The target is a protein from Cyanobacteriota that contains an RlpA-like double-psi beta-barrel domain. The starting site is its largely hydrophobic N-terminal helix and the stretch that follows, approached by an 83-residue minibinder with two helices. All structures and binding outcomes described here come from computation, and none has been measured.

Target sequence: MNLKNTLITKLLIVSSFILSPAHAIAGTTATYYSDSYQGKKMANGQRFSQNSNTVASNRFKIGTNLRICHQNRCVTGVVRDKCNCSLDLSKGLFRQLSSLKKGSISVQVSKI

Starting binder: SMVDLLKKILRKMLKMIIKQHKDNKKLMKRLMKEIKEVEKKKKSGEDVTQSEQLEFEFDQRYYKNLEKQNKQNEFLIELLKDV

A model of the two together, with the target as the first chain:
């Protein structure tokens, strides 16, 4: 087998793993900010708003764009704050994924 | 050349896979710490809230999925190491 065909074969194999549903990234628990945090300074120096696309995380660097999915729904958030938590969303983001009454939900998270 | 392009693409994929493997290991370590903390609470008879129980179950599934993904990543790293 020549070098070109070997490289094409490796590309096909790698692509089949990446495209497989079984290679899906597992999620985490997401909660949301208390209203008492409205207007308070975040780790990036900006003030928090429940209407923003803000995410708090210690797992990802400030400024990271995240795709956050719950069941059939996905949103994009930006890490602007740190927390001693798995993942905190603004209520604006959280309610796009699930009812606030749930308190916490399982989400799949990936960098974009 | 086509060969040079294919090598460049595969090397870029390899770098991404190595990074994901490393990031997954860090996350698995943090998840196991959280899992063990809840196990310790249960063993001591301390109450576990419904929220803690749900997170515990989710963390266990998440850990298993990351482990499975990293076994696949290890195969892919071996496949691509000579490119």
């Amino acid at each position: 087998m020549n070098l070109k065909n070997t490289l094409i074969t490796k590309l096909l194999i790698v692509s089949s793993f990446i495209l497989s549903p079984a290679h899906a990234i597992a999620g985490t628990t997401a909660t949301y900010y208390s209203d008492s945090y409205q207007g308070k300074k975040m780790a990036n120096g900006q003030r928090f708003s429940q209407n923003s696309n803000t995410v708090a995380s210690n797992r990802f660097k400030i400024g990271t764009n995240l795709r956050i999915c719950h069941q059939n729904r996905c949103v994009t958030g930006v890490v602007r704050d740190k927390c001693n938590c798995s993942l905190d969303l603004s209520k604006g983001l959280f309610r796009q994924l699930s009812s606030l009454k749930k308190g916490s939900i399982s989400v799949q998270v990936s960098k974009i | 050349s086509m060969v040079d392009l294919l090598k460049k693409i595969l090397r870029k994929m390899l770098k991404m896979i190595i990074k994901q493997h490393k990031d997954n290991k860090k996350l698995m370590k943090r998840l196991m710490k959280e899992i063990k903390e809840v196990e310790k609470k249960k063993k001591s008879g301390e109450d576990v809230t419904q929220s803690e129980q749900l997170e515990f179950e989710f963390d266990q599934r998440y850990y298993k999925n990351l482990e499975k993904q990293n076994k696949q990543n290890e195969f892919l790293i071996e496949l691509l190491k000579d490119v």

The starting design is the first baseline. Its first helix lays Met2, Val3, Leu6, Leu10 and Met13 along the target from Leu3 to Val14. Its second brings Phe75, Leu76, Leu79 and Leu80 against the target between Lys10 and Phe17, with further contacts at the target's His23 and Ala26.

The first round, M2A/N73P/L80F, comes out behind in the prediction. In the baseline, the binder's Met2 rests against target Lys4, Asn73 grazes His23, and Leu80 meets Lys10 and Val14. The variant cannot be placed reliably. Proline may disrupt the second helix, but the shorter side chain at 2 or the bulkier one at 80 could also contribute.

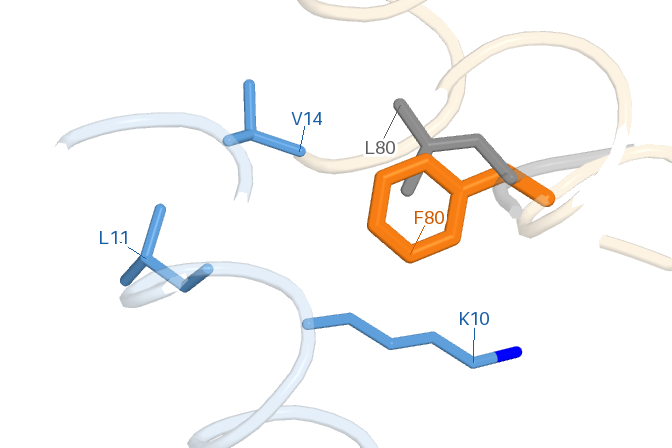
L80F, overlaid on the baseline pose near target Lys10, Leu11 and Val14, with the old side chain gray, the new one orange and target residues blue. Dashes in these pictures mark polar contacts in a single prediction; only those that persist from model to model count as bonds in the text.

Y62N/Q69K/V83G, in round two, is expected to reduce affinity. The binder's Tyr62 and Gln69 had hydrogen-bonded to the target backbone at Ala26 and His23, respectively, while its terminal Val83 covered Leu7. With all three replaced, no dependable arrangement emerges, and the loss cannot be assigned to any one of them.

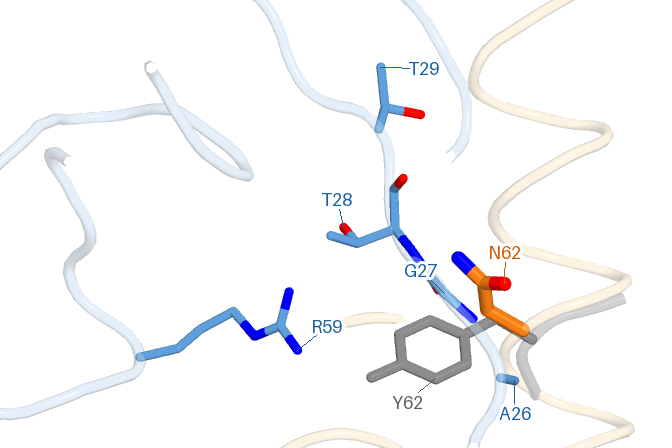
Y62N, overlaid on the baseline pose near target Ala26, Gly27 and Thr28.

Round three makes Y62Q alone, and computed binding stays about level. The binder repositions, and glutamine keeps neither tyrosine's hydrogen bond nor its contact with target Ala26 and Gly27. Those interactions therefore seem dispensable. The change is not retained.

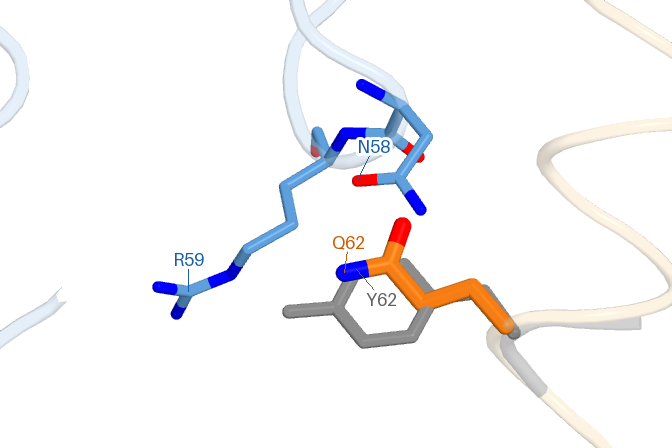
Y62Q beside target Asn58 and Arg59, with the old binder overlaid on the new pose.

F58I/N65R/K68R, in round four, is predicted to be harmless but brings no gain. The binder's Phe58 and Lys68 had only brushed target Thr28 and Ala22, and Asn65 had leaned on Ala26. The binder moves and none of the replacements finds a lasting partner, suggesting that this stretch contributes little in the starting arrangement. The baseline stands.

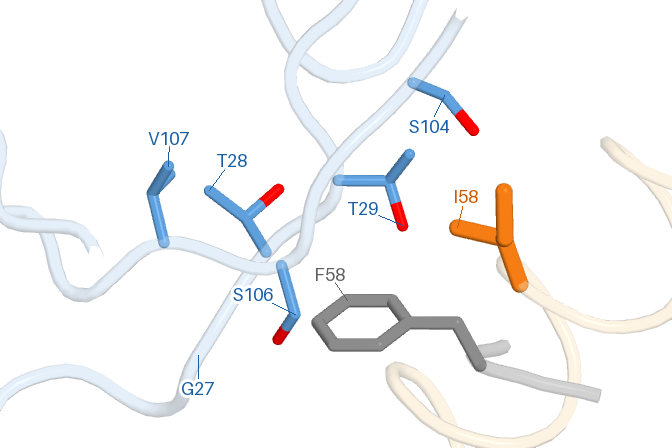
F58I near target Gly27, Thr28, Thr29 and Val107.

Round five introduces L76A, which is expected to enhance affinity greatly. Leucine at this second-helix position touched both Val14 and Phe17 of the target, whereas alanine touches only Phe17. The binder settles differently, giving up the contacts of Tyr62 with Ala26 and Gln69 with His23. In exchange, its first helix reaches the target's barrel: Leu27 meets Ile112, Arg30 hydrogen-bonds to that residue's backbone, and Glu34 forms a salt bridge with Lys61. The smaller side chain plausibly permits a seating that leucine obstructed. L76A is carried forward as the baseline.

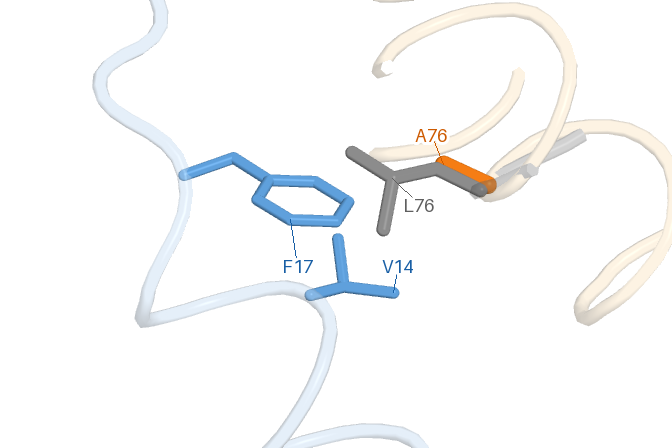
L76A beside target Val14 and Phe17, with the old binder overlaid on the new pose.

With L6H in round six, computed binding goes down sharply. The binder's Leu6 lies against Leu7 and Ile8 of the target helix, and the histidine variant has no trustworthy placement. A polar ring is probably a poor partner for these aliphatic side chains.

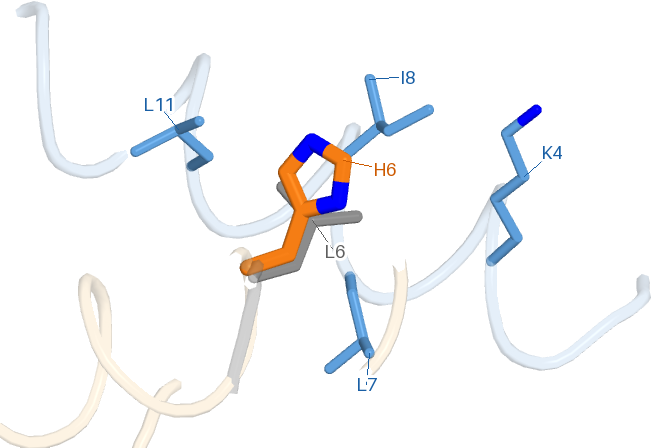
L6H, overlaid on the baseline pose near target Lys4, Leu7, Ile8 and Leu11.

Round seven, L10M/E55W/Q72W, is predicted to destabilize the complex severely. In the baseline, the binder's Leu10 sits among target Leu7, Lys10 and Leu11, Glu55 forms salt bridges with Lys61 and Lys111, and Gln72 skims Phe17. The variant's position is unresolved. Tryptophan cannot replace the charge pairing at 55, a plausible cause that this combination does not isolate.

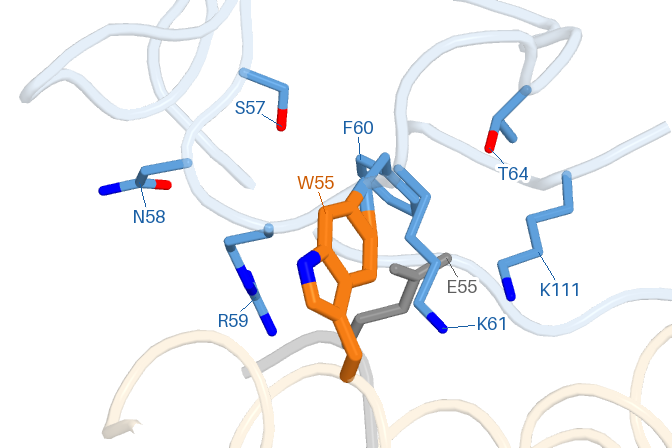
E55W among target Arg59, Phe60, Lys61 and Lys111.

D47E, in round eight, leaves predicted affinity essentially unchanged. Neither acid at this position in the binder's connecting loop engages the target persistently. The contact between binder Leu27 and target Ile112 also lapses, apparently at little cost. Asp47 stays.

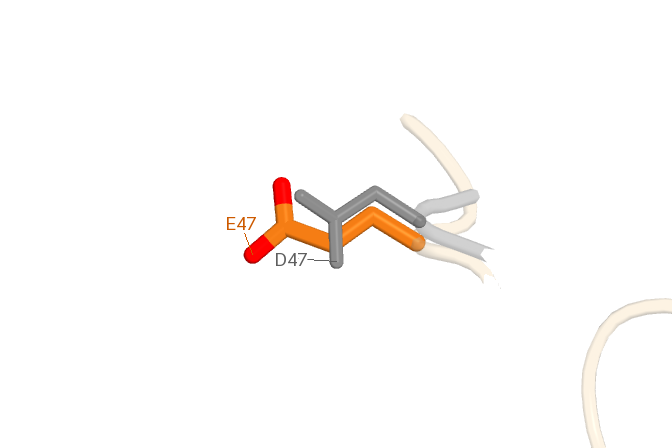
D47E, with no target residue near enough to be drawn.

In round nine, L6M/L27V/F75N comes out far behind in the prediction. The replaced binder residues all made hydrophobic contacts: Leu6 with target Leu7 and Ile8, Leu27 with Ile112, and Phe75 with Phe17. No reliable complex is obtained. Trading an aromatic pairing for a small amide is the most drastic chemical step, although the changes cannot be separated.

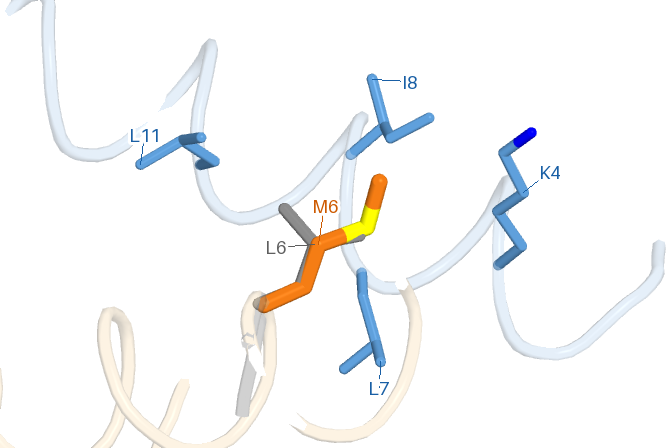
L6M, overlaid on the baseline pose near target Leu7, Ile8 and Leu11.

F58Q, in round ten, is predicted to be very harmful. Since L76A, the binder's Phe58 has been nestled among target Ala24, Ile25, Arg59, Phe60 and the strand from Val109 to Lys111. With glutamine, the binder has no well-defined position. A flexible amide presumably cannot fill this pocket as a nonpolar ring does. The tolerance of isoleucine in round four belonged to an arrangement in which position 58 was peripheral.

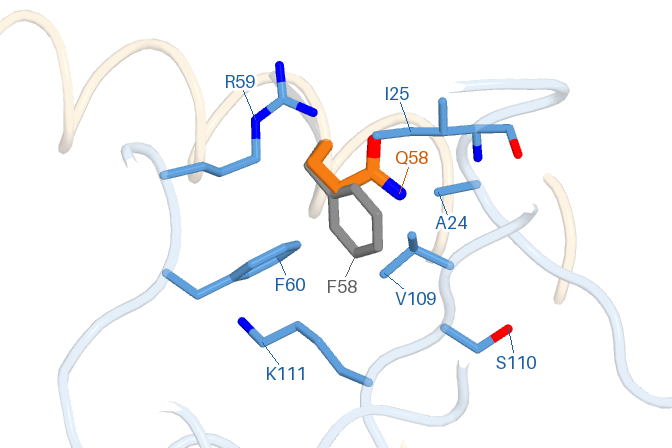
F58Q, overlaid on the baseline pose near target Ile25, Arg59, Phe60 and Val109.

Round eleven combines L10Q/F75L/L80F, and computed binding drops steeply. The binder's Leu10 and Leu80 had together covered the target helix from Leu7 to Val14, with Phe75 against Phe17. The variant lacks a credible placement. Burying glutamine among leucines may be costly, while L80F has now appeared in two losing combinations without being tested alone.

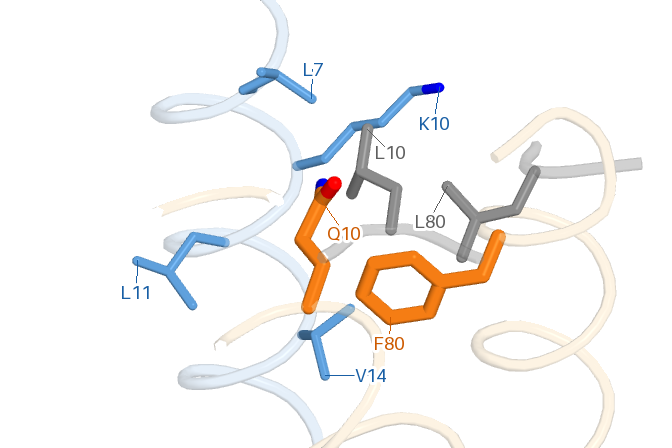
L10Q and L80F beside target Leu7, Lys10, Leu11 and Val14.

F58E, in round twelve, is expected to reduce affinity drastically. The ring's contacts with target Ile25, Phe60 and Val109 give way to an uncertain arrangement. Although Arg59 and Lys111 border the pocket, their charges apparently cannot compensate for putting a carboxylate into its nonpolar interior.

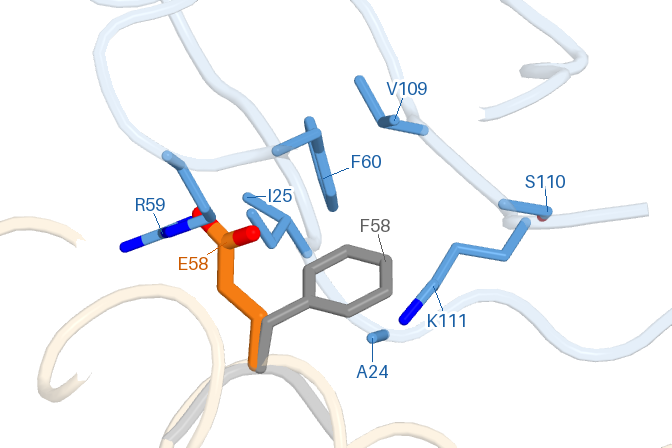
F58E, overlaid on the baseline pose near target Arg59, Phe60, Val109 and Lys111.

Round thirteen tests Y62K, predicted to destabilize the complex strongly. The binder's Tyr62 now spans target Ala22 to Ala24, Ser110 and Lys111, and hydrogen-bonds to the Lys111 backbone. The lysine variant cannot be positioned with confidence, perhaps because it brings a positive charge close to Lys111.

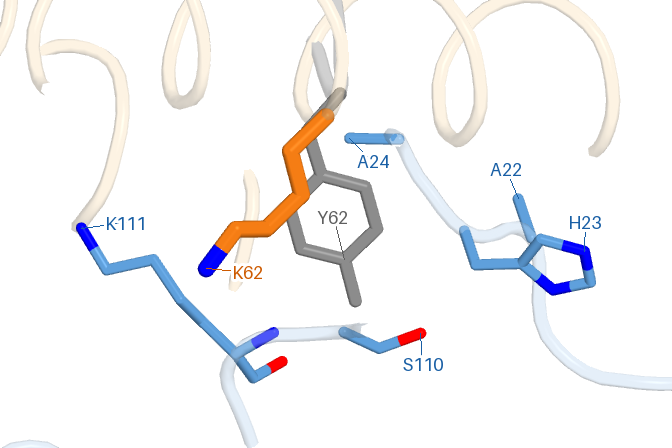
Y62K, overlaid on the baseline pose near target Ala24, Ser110 and Lys111.

For F58Y, in round fourteen, computed binding goes down by a wide margin. Tyrosine still touches target Arg59 and Val109 and adds a hydrogen bond to the Val109 backbone, but loses the rest of the pocket, including Ile25 and Phe60. The binder's Leu27, Arg30 and Glu34 also let go of the barrel. Accommodating the hydroxyl seems to unseat the ring, at a cost the new bond does not repay.

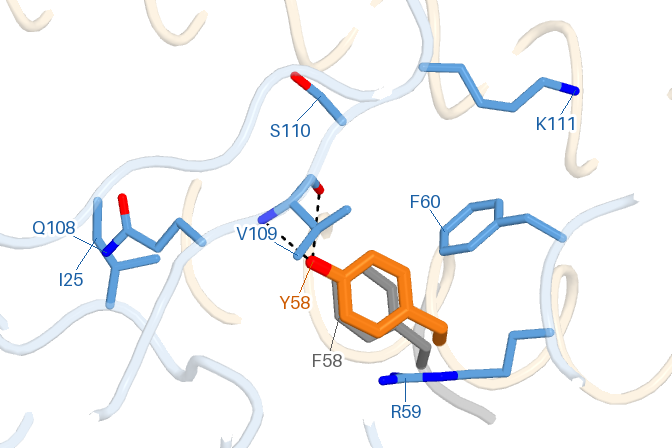
F58Y among target Ile25, Arg59, Phe60 and Val109.

E55K, in round fifteen, is predicted to be highly harmful. The binder's Glu55 had rested against target Arg59 and Phe60 while pairing with Lys61 and Lys111, and reversing its charge leaves no convincing complex. Repulsion from this basic patch is likely. The result also suggests that losing the acid contributed in round seven.

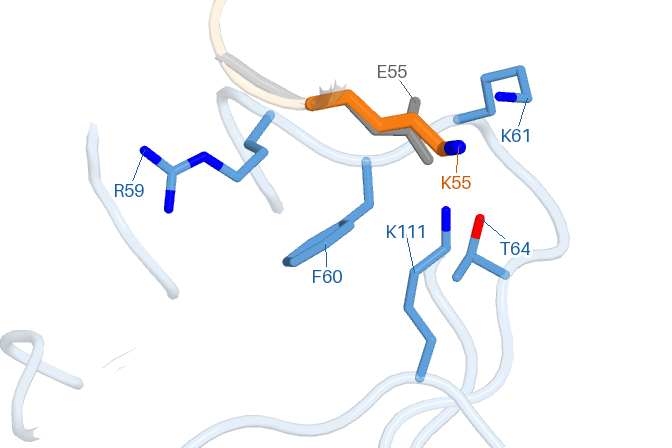
E55K, overlaid on the baseline pose near target Arg59, Lys61 and Lys111.

Round sixteen, Y62Q/N65L/E67K, comes out ahead in the prediction. The binder's Gln62 preserves the hydrogen bond to the target's Lys111 backbone and the contacts with Ser110 and Lys111, while exchanging Ala22 to Ala24 for Ile25. Leu65 also meets Ile25, replacing asparagine's hydrogen bond to the His23 backbone. Position 67 has no persistent partner before or after. Elsewhere, binder Leu27 leaves Ile112 and Phe58 leaves Lys111. Better coverage of the hydrophobic Ile25 could explain the gain, but no change is isolated on this baseline, and Y62Q was neutral in the earlier one. All three are kept.

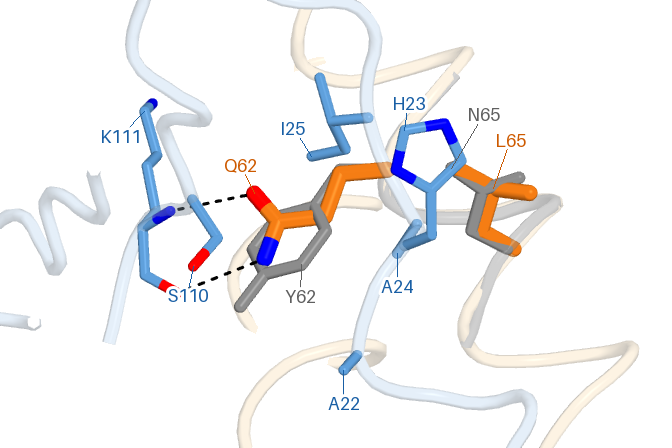
Y62Q and N65L near target His23, Ile25, Ser110 and Lys111.

The best design overall carries Y62Q/N65L/E67K/L76A. It is predicted to bind far better than the starting design, with a confidently modelled interface.

Final binder: SMVDLLKKILRKMLKMIIKQHKDNKKLMKRLMKEIKEVEKKKKSGEDVTQSEQLEFEFDQRQYKLLKKQNKQNEFAIELLKDV

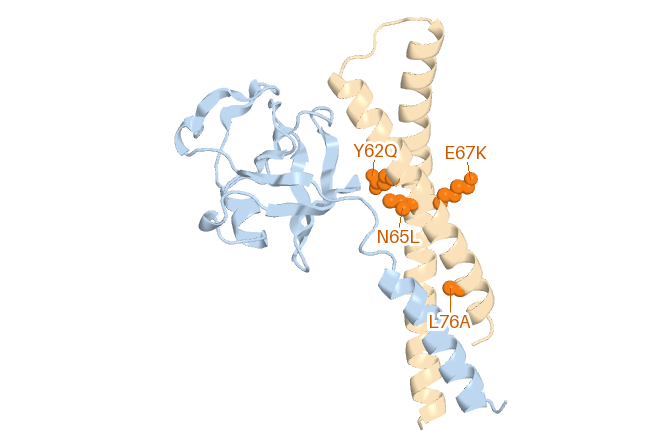
The whole final complex, with the target pale blue, the binder pale orange and side chains that differ from the start as orange spheres.

The predictions favor a binder that holds both the target's N-terminal helix and its barrel. Along the helix, they favor hydrophobic side chains at binder positions 6, 10, 75, 79 and 80, with a small alanine at 76 facing target Phe17. Of the changes that lost ground there, only L6H was tested alone. At the barrel, they favor phenylalanine at binder position 58 and an acid at 55 for target Lys61 and Lys111, accompanied in the final model by salt bridges from binder Glu34 and Asp59. A neutral hydrogen-bonding residue at 62 suits the Lys111 backbone, and leucine at 65 appears to suit Ile25. The predictions argue against histidine at 6, lysine at 55 or 62, and polar groups at 58, even a single added hydroxyl.